Minibinder design against DNA polymerase III subunit epsilon

The binder covers a surface of Marinobacter DNA polymerase III subunit epsilon made largely of loops, including one near the N-terminus and another rich in basic residues, with a short helix alongside. Epsilon is the proofreading exonuclease of the bacterial replicative polymerase.

Target sequence: MSLAVIDTETTGLDTERDEILEIAILDENGDVLLNSLVRPTRHTEWPAAQRIHNISPEDVANAPTLTDLAQQIHDSVDGRTVVIYNADFDSELLKGYLGGAKEIRCCMEAYSYHQETITGEPWRRHKLVQAAYDADHDWGQDAAHRAIHDASATLTVWNWLDRQ

The starting binder has 64 residues, forming three helices and a short tail: MKSLSLEEALEVAREIAEDYLEDGSFGGSPSKAARYLEEYMPNLSEEEQDEVLAEFYDLMGPIR

Computed backbone of the complex, before any changes:
């Protein structure tokens, strides 16, 4: 199955007001289809988010805008199943950019269904770090928290769920 | 909205993040959870609001 596993870093958590600052897209083999910083058009700073992901205004000053990346995003997802850990979040931020995708799947929903099935407990959401731990994901080196590391963990969880 | 201390607002941020995990609260929307949190911060300084938002962003990051 051809996959496009996507993760983003953002100015904040509000899909209507916040903007993408970084996008990573991996294929089903973990090969990089896209890994880019993104220059926002409506924000000049994001102090709260910056404390977490370390992406500064200076880091993105010369980056392409999301619109500049539109063709690369299209080419990365065209005809593929898109997998996102929390699909409602990133797919809303990418509204209008994923139209060629075969479908969009939420890895968190799949993991939560699995957990409900094996435990018998009521369905709930689970953090990526918990799902990745269960899937025995190797986070590797001490890189800054970046979209590509979370996309890699999402792919590990997705493949692990397919074997269950 | 309520007049909360920084420590009280941080506790609200933690409670909202936990509620998001446990149920259909906020319709599964991180955006709605974030907007709800904003209602608890109006008496905080901008720096205090940033601290609360950073805590919340961190708590929600692996589940956004």
């Amino acid at each position: 199955m051809s996959l496009a596993v996507i993760d983003t870093e953002t100015t904040g958590l509000d899909t209507e007001r916040d903007e993408i600052l970084e996008i990573a897209i991996l294929d089903e083999n973990g090969d990089v289809l896209l890994n880019s910083l993104v220059r926002p058009t409506r924000h000049t700073e994001w102090p709260a988010a910056q404390r977490i992901h370390n992406i500064s205004p200076e880091d993105v000053a010369n980056a392409p805008t999301l619109t500049d990346l539109a063709q690369q995003i299209h080419d990365s997802v065209d005809g593929r199943t898109v997998v996102i850990y929390n699909a409602d979040f990133d797919s809303e931020l990418l509204k209008g950019y994923l139209g060629g995708a075969k479908e969009i799947r939420c890895c968190m929903e799949a993991y939560s269904y699995h957990q409900e099935t094996i435990t018998g407990e009521p369905w709930r959401r689970h953090k990526l770090v918990q799902a990745a731990y269960d899937a025995d994901h190797d986070w590797g080196q001490d890189a800054a928290h970046r979209a590509i590391h979370d996309a890699s963990a999402t792919l590990t969880v997705w493949n692990w769920l397919d074997r269950q | 909205m309520k007049s909360l201390s920084l420590e009280e607002a941080l506790e609200v941020a933690r409670e909202i993040a936990e509620d998001y995990l446990e149920d259909g609260s906020f319709g599964g929307s991180p955006s709605k959870a974030a907007r709800y949190l904003e209602e608890y911060m109006p008496n905080l300084s901008e720096e205090e609001q940033d601290e609360v938002l950073a805590e919340f962003y961190d708590l929600m990051g692996p589940i956004r």

All structures and outcomes here come from prediction, and none from experiment. In each round a script changes the parent sequence, meaning the best design so far, and the variant is compared with that parent. Changes always refer to the binder.

Round 1. Y20P, E38R and Y57F alter all three helices. Y20 hydrogen-bonds to the target's N86 and R125, E38 forms a salt bridge with target R17, and Y57 lies against target L13 and I52 while bonding to the T10 backbone. The variant is predicted to bind much more weakly and is dropped. It cannot be placed reliably, so its contacts are unknown. Proline may disrupt helix 1, and arginine may repel target R17.

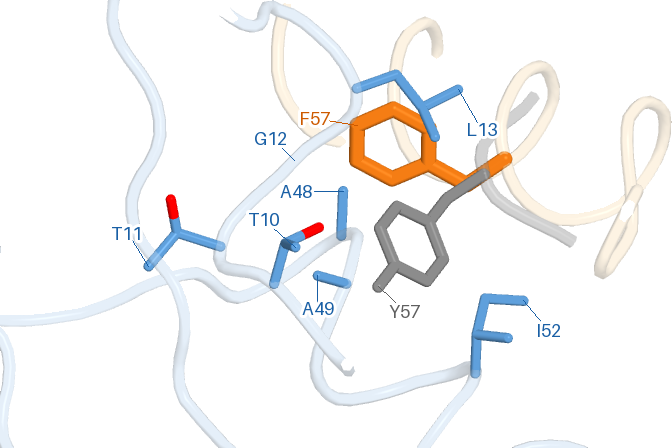
Y57F near target T10, L13 and I52, with the old side chain gray, the new one orange and target residues blue. Here and below, any dashes link polar atoms that lie close in one sampled model; the text counts only contacts that most of the models share.

Round 2. A34N changes a helix 2 alanine that only grazes target L13. The result is a better predicted binder and becomes the parent sequence. Asparagine rests against L13, so the gain probably comes from filling space that a methyl group leaves open.

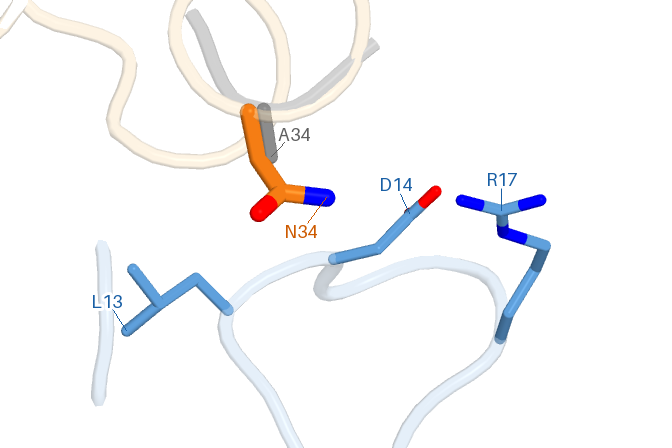
A34N with target L13, D14 and R17.

Round 3. A54R and L59W both fall in helix 3, where A54 sits against target A48 and R51 and L59 just reaches target K127. Predicted binding is much weaker, and neither is kept. W59 lies along target R125 to K127, but R54 makes little contact, the binder moves, and Y20 loses its hold on target N86 and R125. Either bulky side chain could be displacing it.

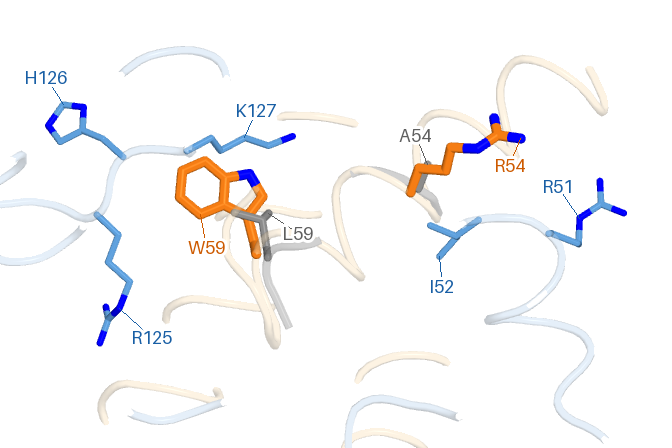
A54R and L59W near target R51, I52 and R125 to K127, with the old binder superimposed on the new pose.

Round 4. E51D shortens a helix 3 glutamate that only brushes target R51. Predicted binding is about the same, so the parent stays. D51 forms a salt bridge with that arginine, while Y57 loses a hydrogen bond to target E9. The two effects may cancel, or an exposed ion pair may simply be worth little.

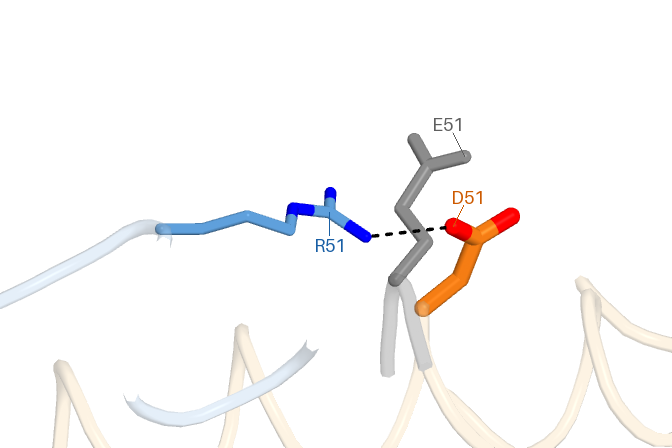
E51D with target R51.

Round 5. Y20Q replaces the tyrosine that meets target N86 and R125, and R64F replaces the terminal arginine, which bonds to the target's T8 backbone and pairs with its E9. This is a far poorer predicted binder and is discarded. Q20 hardly reaches R125, and F64 keeps only the packing against target L13 and F89. Lost polar anchors at both sites are the likely cause.

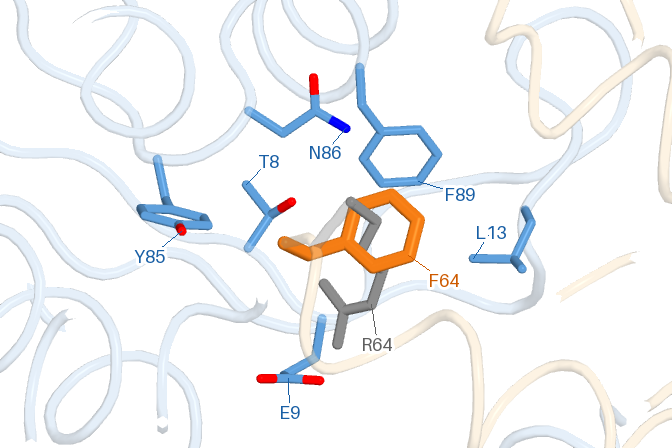
R64F with target T8, E9, L13 and F89.

Round 6. L21Y, R35Y and E38V come together. L21 at the end of helix 1 lies against target R124 and R125, R35 pairs with target D14 and E16, and E38 with target R17. The variant is predicted to bind more weakly and is set aside. Y21 extends to target H126 and K127 and Y35 hydrogen-bonds to D14, but V38 has no lasting contact. These additions probably fail to replace helix 2's salt bridges.

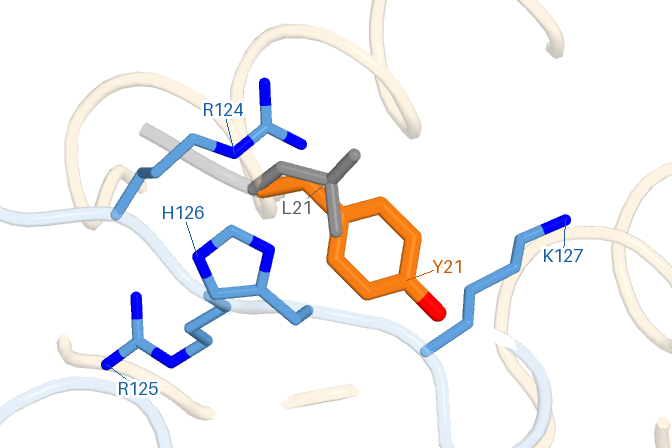
L21Y with target R124 to K127.

Round 7. The changes are S31T, D50N and G61Y. S31 in helix 2 hydrogen-bonds to the target's T15 backbone, D50 in helix 3 touches target P47, and G61 in the tail has no regular partner. The design is predicted to bind more tightly, and all three pass into the parent sequence. T31 adds bonds to target L13 and T15, N50 stays against P47, and Y61 bonds to target T10 and meets L13 and I52, as Y57 gives up T10 and I52. The added ring and bonds plausibly help, though no change is isolated.

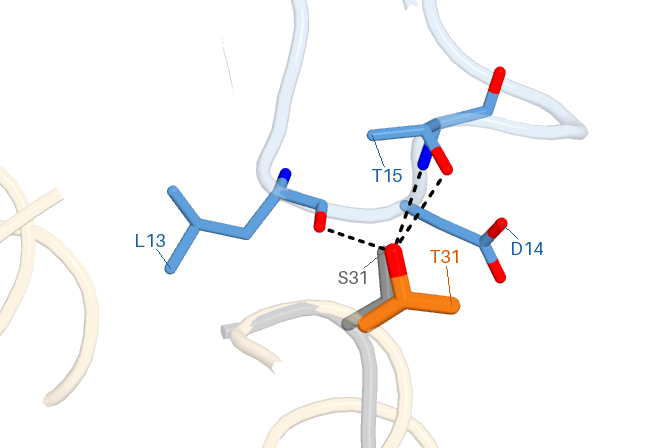
S31T with target L13, D14 and T15.

Round 8. D23N changes a loop residue resting on target W123, and Y57F removes the hydroxyl from a ring lying against target G12, L13, A48 and A49. A poorer predicted binder results, and the parent stands. N23 leaves W123, and F57 meets target I52 and H53 while Y61 loses L13 and I52. The loop may need its charge, or the two rings may now compete for space.

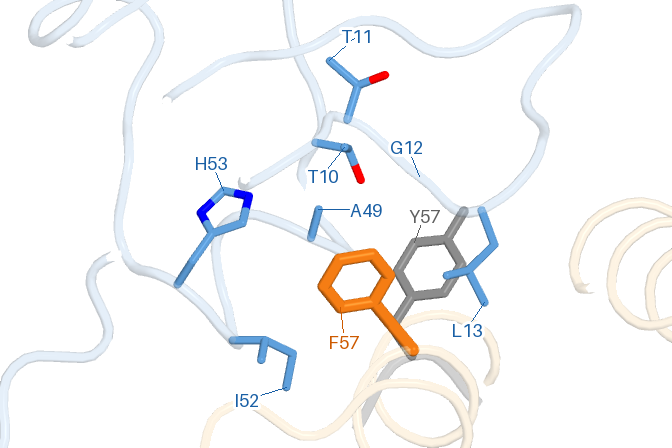
Y57F with target G12, L13, A49, I52 and H53.

Round 9. L21W, N50K and F56V replace residues that touch target R125, P47 and L13, respectively. Predicted binding is weaker, and the changes are dropped. W21 spreads along target R125 to K127, but K50 and V56 have no stable contacts. Valine is probably too short to cover L13, and as in round 6 a larger ring at 21 does not make up for other losses.

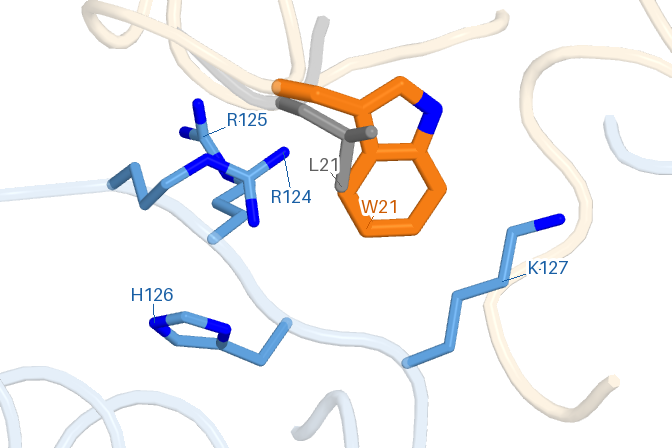
L21W with target R124 to K127.

Round 10. E22A and M60A trim two side chains. The backbone of loop residue E22 bonds to target R125, and M60 at the end of helix 3 touches target L13. The variant is predicted to bind more weakly and is not kept. A22 only skims target W123 and R124, and A60 no longer reaches L13. Both lost hydrophobic cover and lost negative charge near the basic loop could contribute.

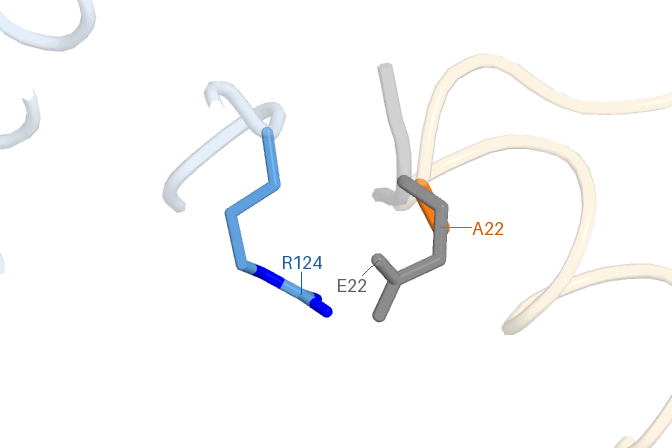
E22A with target R124.

Round 11. P30V and P62G replace two prolines. P30 in helix 2 meets target F89, while P62 in the tail touches target K127 and shares a backbone hydrogen bond with L128. Binding is predicted to be tighter, and this becomes the parent sequence. V30 touches both L13 and F89 of the target, and G62 retains the backbone bond. Y61 now bonds to target E9, and binder E51 pairs with target R51. Valine may fit the hydrophobic patch better, and glycine may let the tail settle.

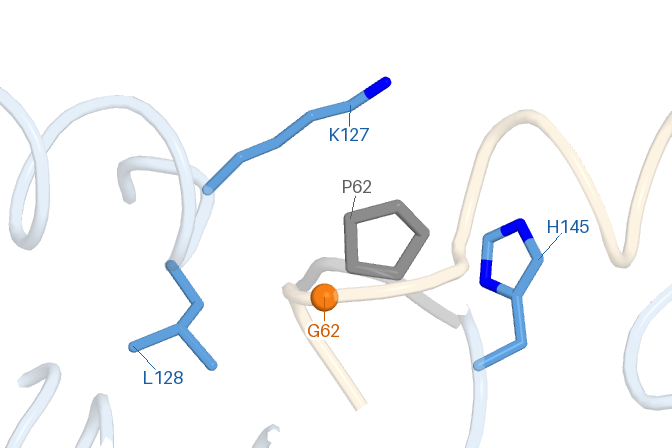
P62G with target K127, L128 and H145.

Round 12. D23G removes the loop side chain that lies against target W123. The design is a much poorer predicted binder and is rejected. G23 makes only glancing contact and the binder repositions, with V30 leaving target F89 and T31 no longer resting on target D14. Aspartate may hold the loop in shape or complement the nearby target arginines, either of which would also fit round 8.

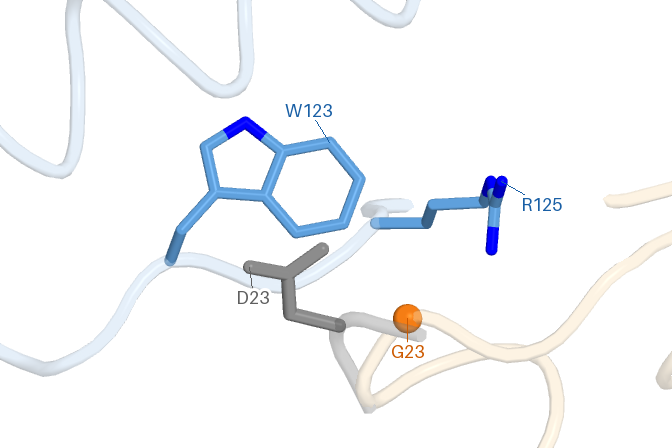
D23G with target W123 and R125.

Round 13. L21N and L59I exchange two leucines. L21 rests against target R124 and R125, and the L59 backbone bonds to target K127. The variant is predicted to bind more weakly, leaving the parent in place. N21 keeps R125 but loses R124, I59 loses the K127 bond, and Y61 loses its bond to target E9. New salt bridges from E18 and D23 to the target's basic loop apparently do not compensate.

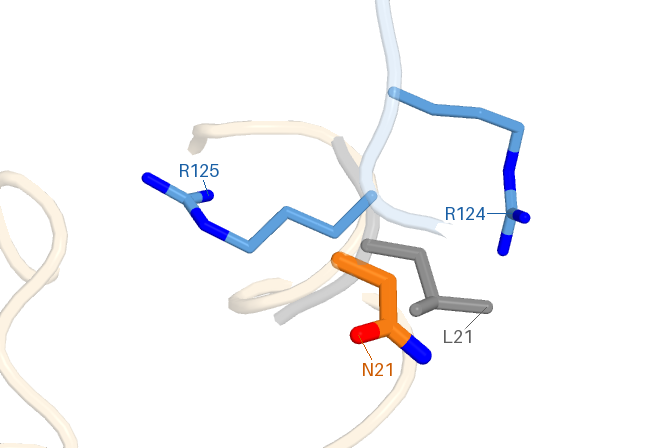
L21N with target R124 and R125.

Round 14. N34Q adds a methylene to the asparagine against target L13. Predicted binding weakens, so N34 stays. Q34 still touches L13, and Y57 loses target A48, which hardly explains the result. Since asparagine also outperforms alanine, the site may favor an intermediate length.

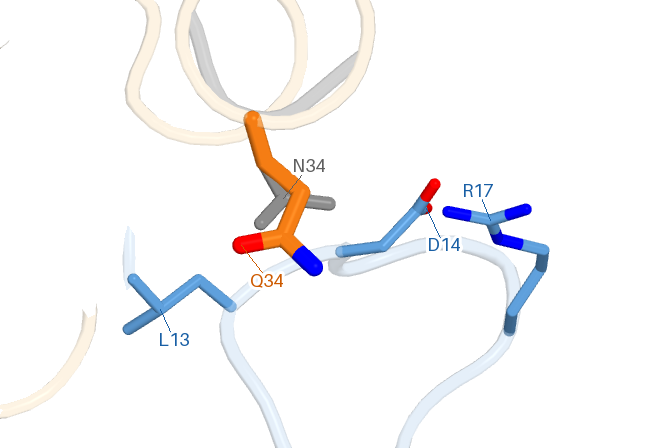
N34Q with target L13, D14 and R17.

Round 15. Y20F, E22D and G62E alter residues that hydrogen-bond to the target: Y20 to N86 and R125, E22 to R125, and G62 to L128. This is a poorer predicted binder and is not carried forward. F20 keeps R125 but has no hydroxyl for N86, and D22 loses its backbone bond. E62 adds contacts with target K127 and V129, which seem insufficient to offset those losses.

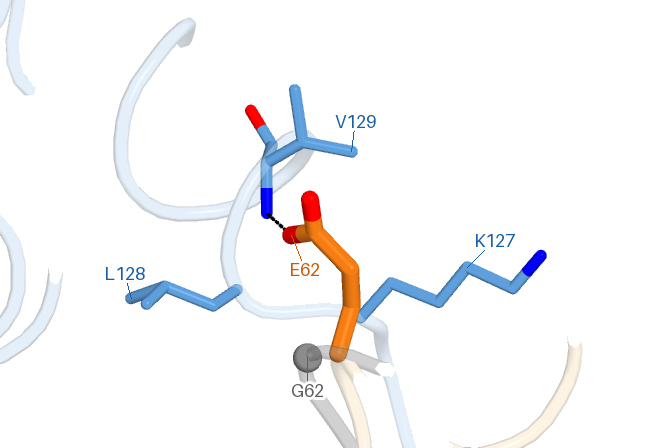
G62E with target K127, L128 and V129.

Round 16. V30N and T31Y change neighbors in helix 2. V30 touches target L13 and F89, and T31 hydrogen-bonds to target T15. The pair is predicted to bind far more weakly and is dropped. N30 keeps only F89, Y31 lies against target D14 and E16 without bonding to T15, and N34 leaves L13. Tyrosine probably holds its hydroxyl too far out, while a polar residue at 30 may suit the hydrophobic patch poorly.

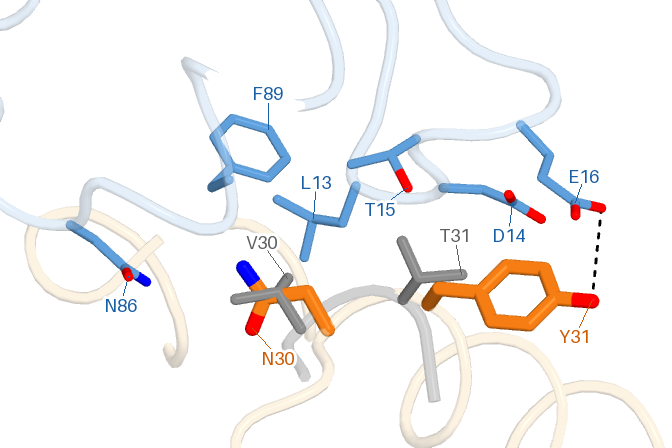
V30N and T31Y with target L13 to E16 and F89.

Round 17. E38D, E51Y and R64P change the salt-bridge partners of target R17, R51 and E9, respectively. Predicted binding is much weaker, and the parent is retained. D38 and P64 have no persistent contacts, Y51 merely leans on target R51, and the binder sits differently. Losing the terminal arginine's reach may matter most, though the three effects cannot be separated.

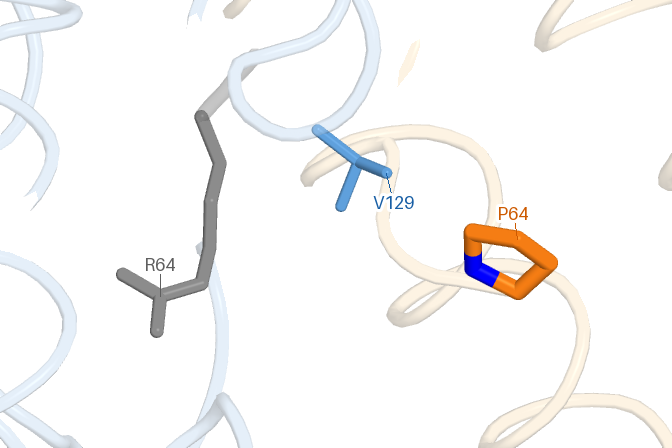
R64P with target V129, the old binder overlaid on the new pose.

Round 18. Y20K replaces the tyrosine that bonds to target N86 and lies along R125. The variant is a far poorer predicted binder and is discarded. K20 keeps the backbone bond to R125 but loses N86 and the packing, and puts a positive charge beside the arginine. Repulsion may add to the cost, but the missing ring and hydroxyl would also account for rounds 5 and 15.

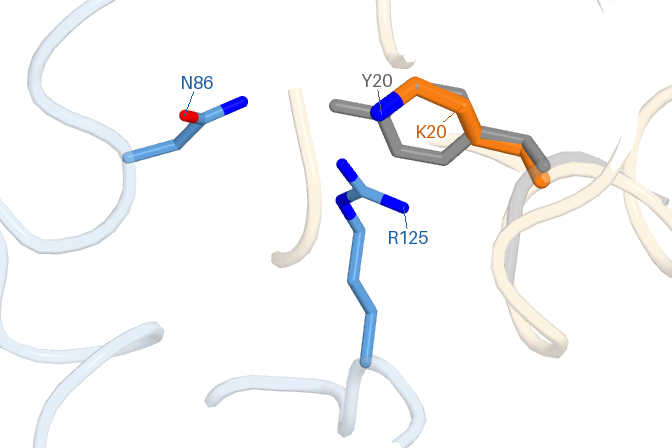
Y20K with target N86 and R125.

Round 19. The changes are E22D, Y57V and R64V. E22 bonds to target R125, Y57 covers target G12, L13, A48 and A49, and R64 engages target T8 and E9. The design is predicted to bind more weakly and is not adopted. D22 pairs with target R124, V57 touches only target L13 and I52, and V64 retains target L13 and F89 without the polar bonds. Smaller side chains probably leave the site underfilled and E9 short of a positive partner.

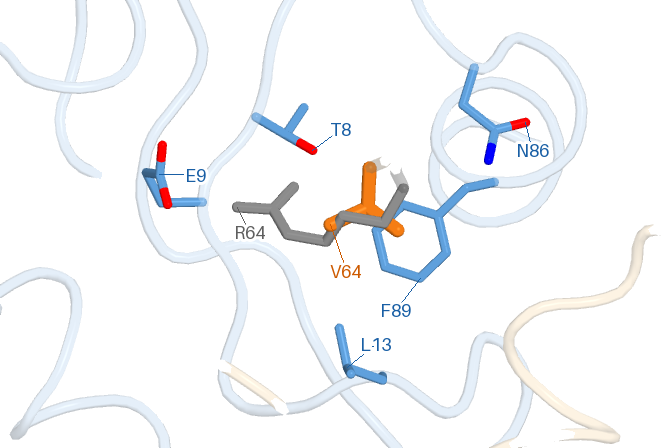
R64V with target T8, E9, L13 and F89.

The best design is the parent sequence from round 11, carrying P30V, S31T, A34N, D50N, G61Y and P62G. It is predicted to bind much more tightly than the start, and its modelled interface is confident.

Final sequence: MKSLSLEEALEVAREIAEDYLEDGSFGGSVTKANRYLEEYMPNLSEEEQNEVLAEFYDLMYGIR

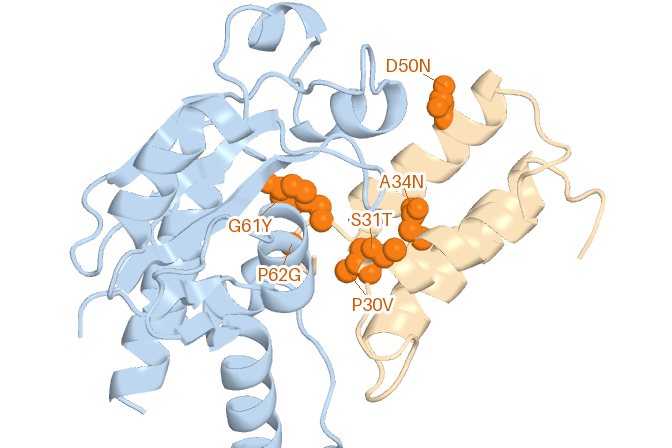
The final complex, with the target pale blue, the binder pale orange and side chains that differ from the start as orange spheres.

The predictions favor a binder that surrounds target L13, using V30, N34, F56, Y57, M60 and R64. Single changes give the clearest preferences: tyrosine at 20 for target N86 and R125, aspartate at 23 beside target W123, and asparagine at 34. Combined changes suggest a small hydroxyl side chain at 31 for target T15, tyrosine at 61 reaching target E9 and D150, and arginine at 64 for E9. They also favor keeping R35 and E38 opposite the target's D14, E16 and R17, and the backbone bonds from positions 21 and 62 to target R125 and L128.

The predictions disfavor lysine at 20, glycine at 23 and glutamine at 34. Less certainly, they argue against bulk at 31, 54 or 59 and against trimming the side chains around target L13. An extra salt bridge or a larger ring is not expected to help when existing anchors are lost with it.